Designing a minibinder against a HigB family toxin

A tryptophan, with its broad indole ring, sits on a strand of the target, a type II toxin-antitoxin system HigB family toxin from Rhodospirillales. Aliphatic and basic side chains share the strands with it, and nearby loops carry acidic ones. The binder is a helical protein of 90 residues. All the structures and binding effects described here come from a prediction model, and none from laboratory measurement.

Target sequence: MRIIARKVLVDFWSRHPETEKPLKAWFDRTRKAHWQSPQDVLDVFGTAKIINAERIRFKIHGNDYRLIVAFRFDVQIAWIKFVGTHAQYDKIDAKTVDKF

Starting binder sequence: SEEAEEEREFRKIARFFARELLKARGDKKKIRRLLKEVAEVIMFIAKTEERRKRYVEIFREVLKRKLPGASDEDIEEMVRILEEFVEELQ

Co-folded model of the target and the binder:
């Protein structure tokens, strides 16, 4: 899938170095994937949560960080909508956040 | 060529968004969100101002073909909104 954009993750892990390895792993797996549905994503990322038809929330570095991604499976594109600490995630609306 | 292949891929993406825009007819907030997503794709794939303008033109062409019930004014309004987001995202 195309991921818009890797730079968002690079900028985040530059400020949170412990997230570099798990975010790289998430990015590399997602980039190589050809998922057709939210269930395909959950089959790979068992701790992920479907938020709505487009959005999936991921756990990064155990429970410490959250990643929200909006998927358009028909065109194989994913948009990173949020990456932050668990505390930051608790303050946003996961259905509507558009930080990038 | 690489440019021709890239334009062909963008036309597929543009046709998808044209269908989504048709479904969102009457919902101005959803239309703006969809057009921002198109702008984000353009900014991701087009690395120069000239290429960005080319992709906006391709999107206009796709809208005219896929939205035959839309007036030229409606299409130009959507293209103007798209151009605003492309400029904003620079």
């Amino acid at each position: 899938m195309r991921i818009i954009a890797r730079k968002v993750l690079v900028d985040f892990w530059s400020r949170h170095p412990e997230t570099e390895k798990p975010l790289k792993a998430w990015f590399d797996r997602t980039r190589k994937a050809h998922w057709q549905s939210p269930q395909d994503v959950l089959d790979v990322f068992g701790t992920a949560k479907i938020i709505n038809a487009e959005r999936i929330r991921f756990k990064i570095h155990g429970n410490d960080y959250r990643l929200i991604v909006a998927f358009r499976f028909d065109v194989q594109i994913a948009w990173i909508k949020f990456v932050g600490t668990h505390a930051q995630y608790d303050k946003i609306d996961a259905k509507t956040v558009d930080k990038f | 060529s690489e440019e021709a292949e890239e334009e062909r891929e963008f036309r597929k993406i543009a046709r998808f968004f044209a269908r989504e825009l048709l479904k969102a007819r009457g919902d101005k907030k959803k239309i703006r969100r969809l057009l921002k997503e198109v702008a984000e794709v353009i900014m991701f794939i087009a690395k120069t101002e000239e290429r960005r303008k080319r992709y906006v033109e391709i999107f206009r062409e796709v809208l005219k073909r896929k939205l035959p019930g839309a007036s030229d004014e409606d299409i130009e309004e959507m293209v103007r909104i798209l151009e605003e987001f492309v400029e904003e995202l620079q």

Each variant is compared with the parent sequence, the best design up to that point. Substitutions are always in the binder.

1. What happens when Glu40 to Tyr and Phe44 to Leu are made together in the second helix? The variant is predicted to bind far more weakly. Glu40 hydrogen-bonds to the target's Trp79, and Phe44 rests on its Arg2, Ile4 and Ala5. With both replaced, the binder has no reliable placement, and either change could be responsible.

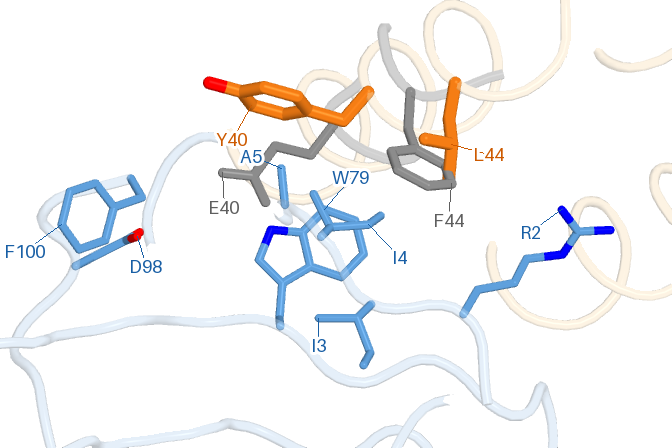
Glu40 to Tyr and Phe44 to Leu near target Arg2, Ile4 and Trp79, with old side chains gray, new ones orange and target residues blue. Here and below, any dashes link polar atoms that lie close in one sampled model; a bond that most other predictions lack is treated as absent in the text.

2. How does Phe44 to Asp fare alone? It outperforms in silico and becomes the parent sequence. Asp44 still touches the target's Ile4 and forms a salt bridge with its Arg2, which binder Ile45 now also contacts. A carboxylate seems to suit this arginine better than an aromatic ring does.

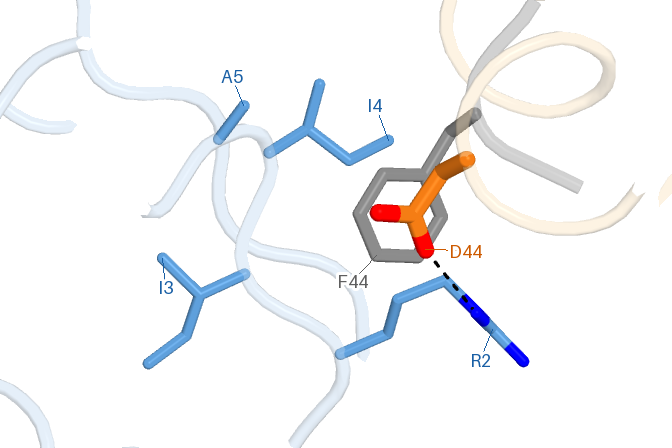
Phe44 to Asp beside target Arg2 and Ile4.

3. What about Phe16 to Lys with Lys64 to Arg? The pair comes out behind in the prediction. In the first helix, Lys16 keeps the phenylalanine's contacts with target Asp74 and Val75 but loses the one with Arg72. Position 64, in the third helix, has no lasting target contact with either residue. The lost packing may matter, but neither substitution is tested alone.

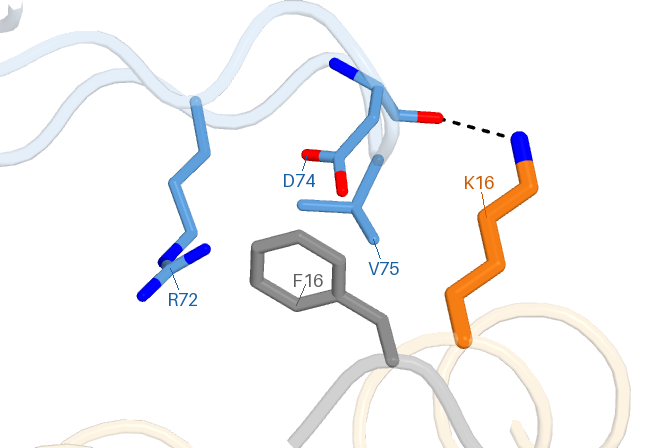
Phe16 to Lys beside target Arg72, Asp74 and Val75.

4. What does Val41 to Asp do? This variant underperforms badly in silico and has no dependable bound position. Val41 lies against the target's Ile4 and Trp79, and a charge between those nonpolar groups would probably give up its water with little in return.

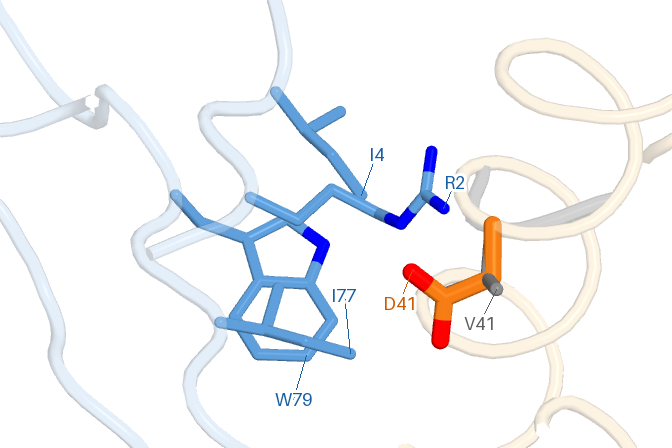
Val41 to Asp, overlaid on the parent pose, near target Ile4 and Trp79.

5. And Phe17 to Leu with Glu40 to Asp? Predicted binding is weaker. Asp40 keeps the hydrogen bond to target Trp79 and touches Ile4, but Leu17 loses the phenylalanine's contact with Trp79. The salt bridge from binder Lys36 to target Asp98 also disappears. Either loss could contribute.

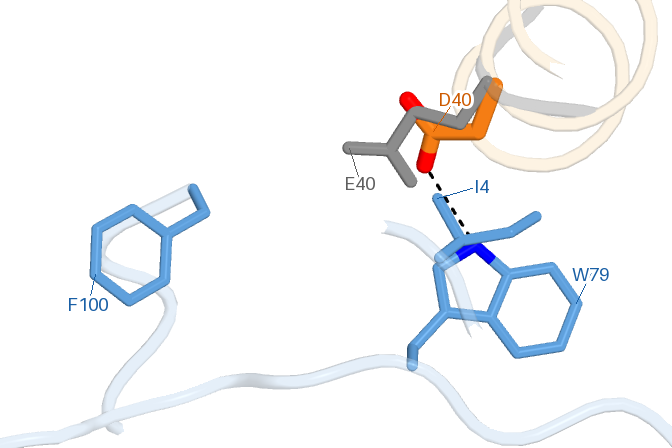
Glu40 to Asp beside target Ile4 and Trp79.

6. How does Phe16 to Lys do alongside Glu20 to Ser? The variant is predicted to bind more tightly, and both substitutions are carried forward. Glu20 only grazes the target's Arg72, whereas Ser20 hydrogen-bonds to it. Lys16 retains just the contact with target Val75, while binder Glu37 loses its salt bridge to Arg72 and Val41 loses touch with Trp79. Since Lys16 also appears in variant 3, the serine is the likelier source of the gain, though the two may work together.

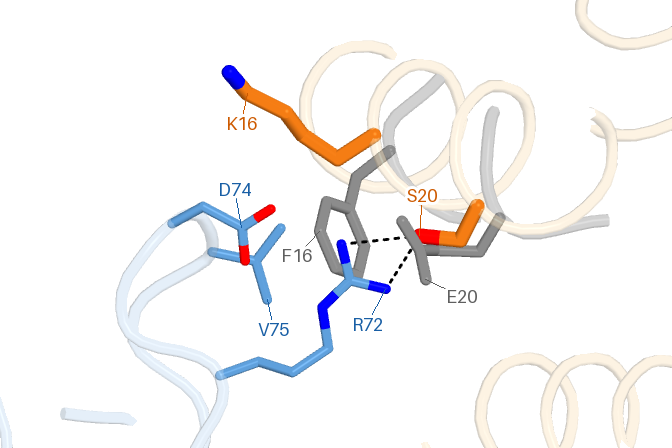
Phe16 to Lys and Glu20 to Ser beside target Arg72, Asp74 and Val75.

7. What follows from Glu5 to Lys and Glu37 to Phe? They come out ahead in the prediction and give the new parent sequence. Position 5 makes no steady target contact before or after. Glu37 touches target Trp79, while Phe37 spreads across Ala70, Trp79 and Lys81 and makes a backbone hydrogen bond with Trp79. Binder Glu40 trades its hydrogen bond to Trp79 for a salt bridge with Lys81, Val41 returns to Trp79, Lys36 leans on target Asp98, and Ile45 leaves Arg2. The ring's wider coverage is a plausible cause, although Lys5 may contribute.

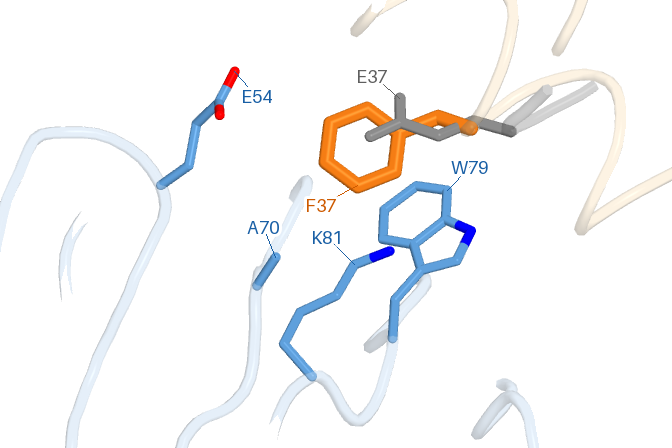
Glu37 to Phe beside target Ala70, Trp79 and Lys81.

8. Where do Ser20 to Glu and Phe37 to Glu lead? The variant falls far behind in the prediction. Glu20 gives up the hydrogen bond to target Arg72 and sits near the like-charged Asp74. Glu37 forms a salt bridge with Arg72 but leaves Ala70 and Lys81, and binder Glu40, Val41 and Lys36 lose the contacts they gained in variant 7. The new salt bridge apparently cannot compensate.

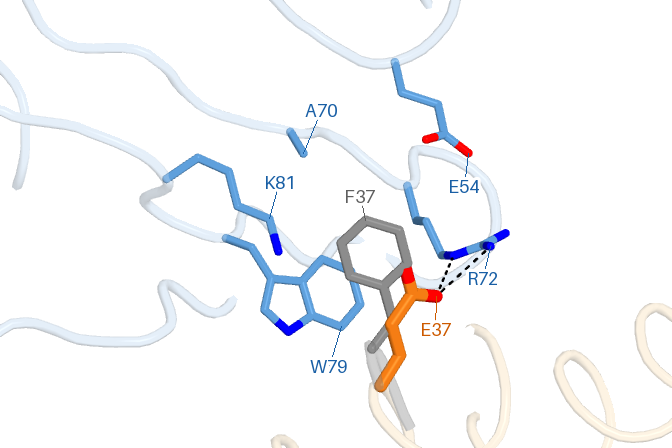
Phe37 to Glu near target Ala70, Arg72, Trp79 and Lys81.

9. What if Phe37 to Glu is paired with Ser20 to Ala? Predicted binding is again much weaker. Ala20 has no hydroxyl to offer target Arg72, Glu37 touches only Trp79, and the same neighboring contacts are lost. Repulsion at position 20 therefore cannot explain both results. The two variants share the loss of the serine and the phenylalanine, whose effects remain unseparated.

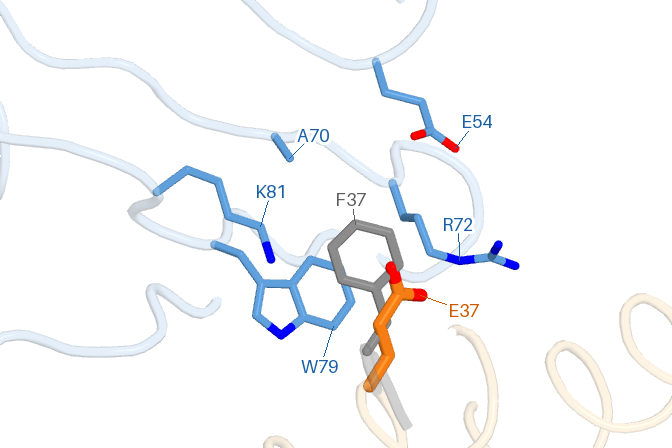
Phe37 to Glu among target Ala70, Trp79 and Lys81.

10. How do Ile13 to Gly and Glu40 to His perform? They underperform by a wide margin in silico, leaving the binder's placement uncertain. Glycine removes the side chain that covers target Val75 and Ile77, and may loosen the first helix. Histidine removes the negative charge that pairs with target Lys81. Either could be costly.

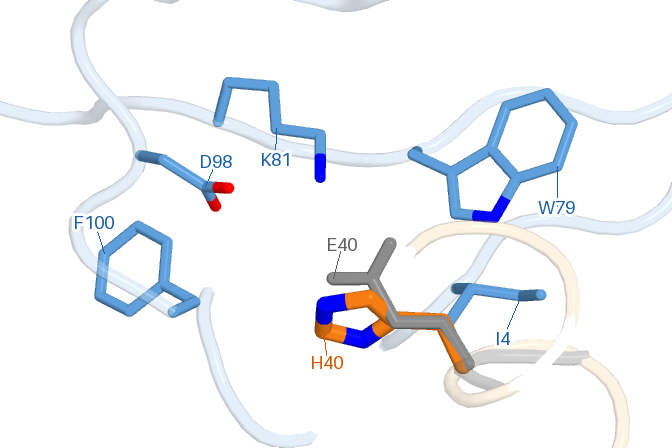
Glu40 to His, overlaid on the parent pose, near target Trp79 and Lys81.

11. What is the effect of Phe17 to Tyr with Phe37 to Val? The variant comes out far behind in the prediction, without a trustworthy complex. Both parent rings touch target Trp79, and Phe17 now also meets Arg72. Tyrosine adds a hydroxyl that may not fit, while valine offers less surface and favors helices less.

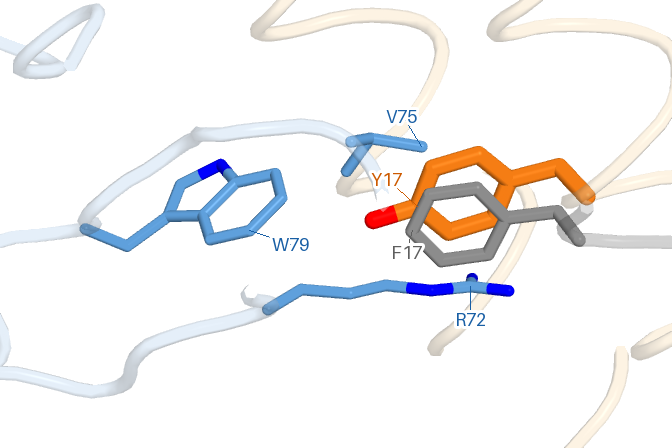
Phe17 to Tyr near target Arg72, Val75 and Trp79.

12. What does Ile13 to Tyr do by itself? It is predicted to bind much more weakly. Tyr13 touches target Val75 and Ile77 just as the isoleucine does, so the contacts do not explain the drop. A compact aliphatic side chain may simply fit better.

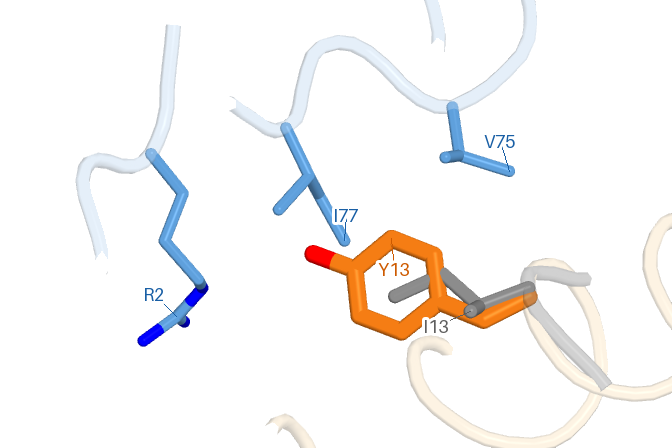
Ile13 to Tyr beside target Val75 and Ile77.

13. Next, what of Glu40 to Arg and Asp44 to Gln? The pair underperforms heavily in silico, and no convincing pose emerges. The parent's two acids form salt bridges with target Lys81 and Arg2, respectively. Both charges are removed, and Arg40 would probably put a positive one near the lysine.

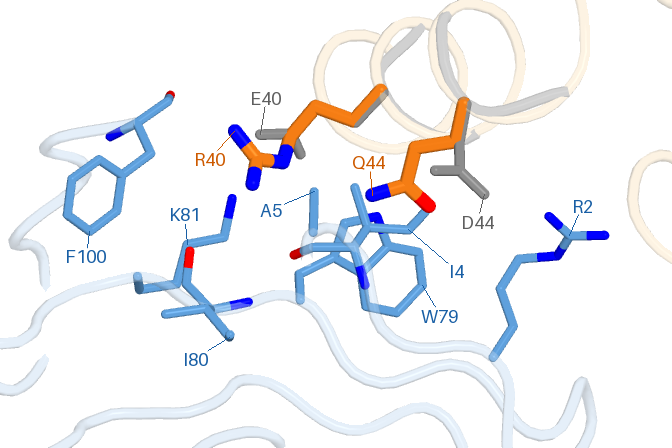
Glu40 to Arg and Asp44 to Gln, overlaid on the parent pose, near target Arg2, Trp79 and Lys81.

14. How do Lys16 to Ala and Asp44 to Ala compare with the parent sequence? Predicted binding is far weaker, and the model cannot place the binder with confidence. In the parent, Lys16 lies along target Asp74 and Val75, and Asp44 pairs with Arg2. Alanine offers neither that reach nor that charge, though the cost of each is unknown.

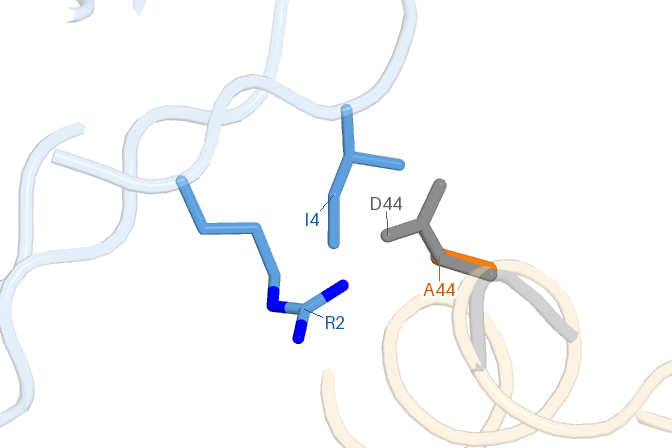
Asp44 to Ala, overlaid on the parent pose, near target Arg2 and Ile4.

15. What happens with Phe17 to Ala alone? It finishes far behind in the prediction, with no settled pose. A methyl group is unlikely to span target Arg72 and Trp79 as the ring does, which suggests that this packing helps hold the interface together.

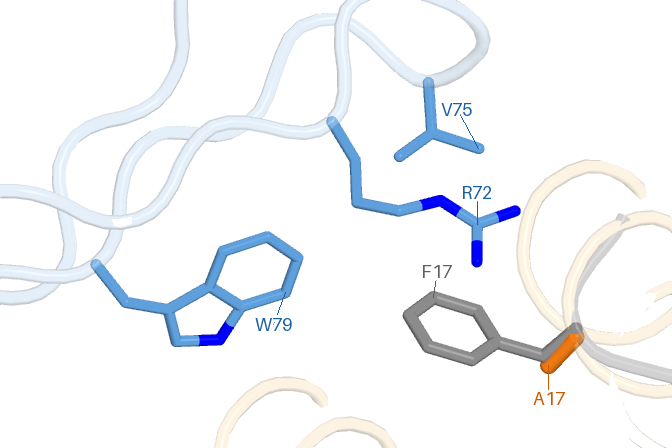
Phe17 to Ala, overlaid on the parent pose, near target Arg72 and Trp79.

16. What about Lys16 to Arg together with Arg33 to Ser? The variant is predicted to bind far more weakly, and its position on the target is unclear. Arg16 keeps the charge but is bulkier than the lysine beside target Asp74 and Val75. Ser33, in the second helix, cannot make the salt bridge to target Glu54. That loss is a reasonable suspect, but it is not isolated.

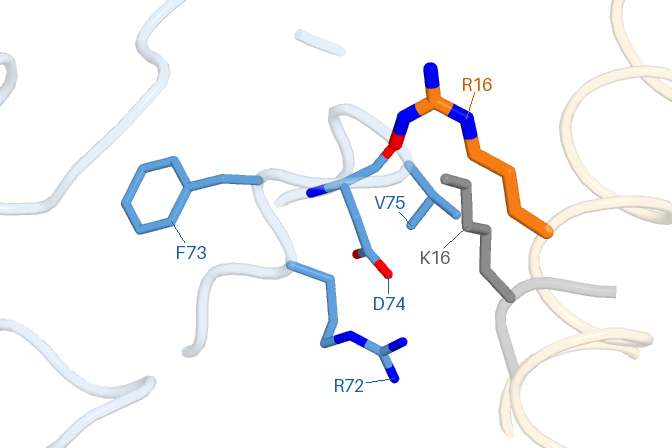
Lys16 to Arg near target Arg72, Asp74 and Val75.

17. How does Asp44 to Asn fare? It underperforms severely in silico and yields no reliable complex. Asparagine is nearly the same size as aspartate but neutral, so the charge pairing with target Arg2 is probably what matters.

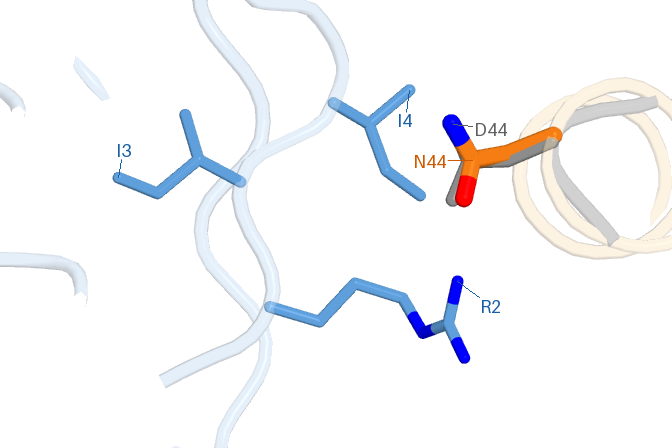
Asp44 to Asn, overlaid on the parent pose, near target Arg2 and Ile4.

18. What do Asp44 to Glu and Ile45 to Leu bring? They come out behind in the prediction. Glu44 touches target Ile4 but makes no salt bridge with Arg2, which pairs with binder Glu9 instead. Position 45 only brushes Arg2 with either residue. Side-chain length at 44 seems to matter along with charge, although the leucine may play a part.

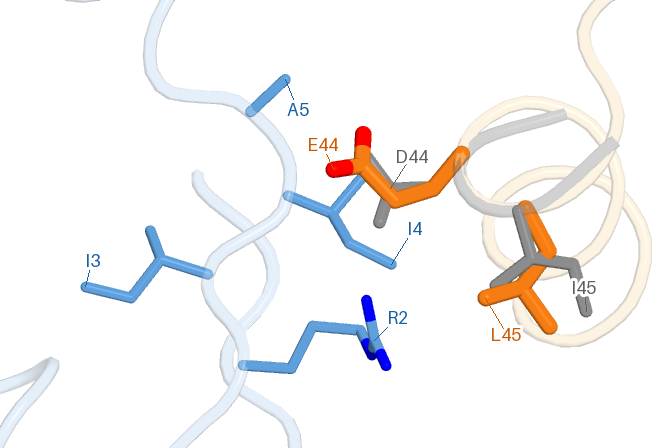
Asp44 to Glu and Ile45 to Leu beside target Arg2 and Ile4.

19. What results from Phe17 to Trp? Predicted binding is much weaker, and the binder has no well-defined placement. The larger ring may not fit against target Arg72 and Trp79. Since alanine also does poorly, this position appears to need a close match in size and shape.

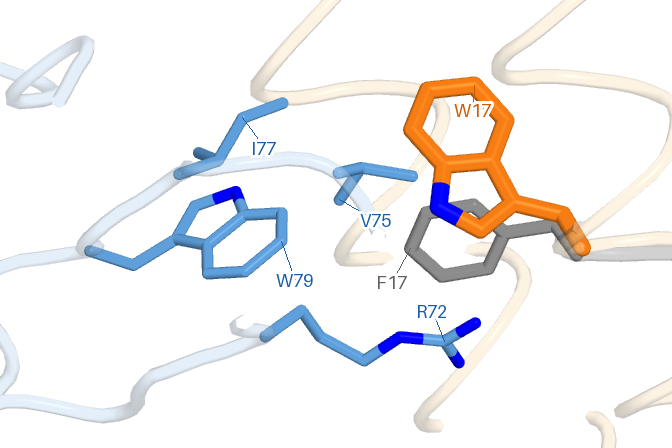
Phe17 to Trp, overlaid on the parent pose, near target Arg72 and Trp79.

The best design overall is variant 7, which carries Glu5 to Lys, Phe16 to Lys, Glu20 to Ser, Glu37 to Phe and Phe44 to Asp. It is predicted to bind far more tightly than the starting design, with a confidently modelled interface.

Final binder sequence: SEEAKEEREFRKIARKFARSLLKARGDKKKIRRLLKFVAEVIMDIAKTEERRKRYVEIFREVLKRKLPGASDEDIEEMVRILEEFVEELQ

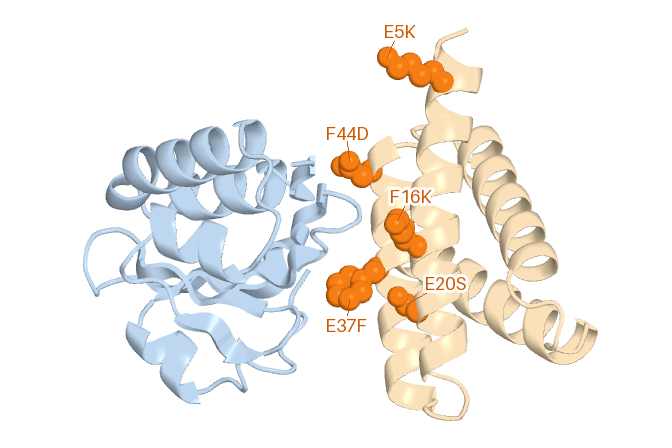
The final complex, with the target pale blue, the binder pale orange and the side chains that differ from the start as orange spheres.

The predictions favor a binder that surrounds the target's Trp79 with nonpolar side chains, here Phe17, Phe37 and Val41, and covers target Val75 and Ile77 with the compact Ile13. Around this core they favor a short acid at binder position 44 for target Arg2. With support only from paired substitutions, they also favor Ser20 for target Arg72, Glu40 for target Lys81 and Arg33 for target Glu54. Binder Lys16 and Lys36 complete the interface at the target's acidic loop residues, Asp74 and Asp98. The changes to avoid in these models are a much smaller or larger side chain at binder position 17, tyrosine at 13, aspartate at 41, and the loss of the negative charge at 44.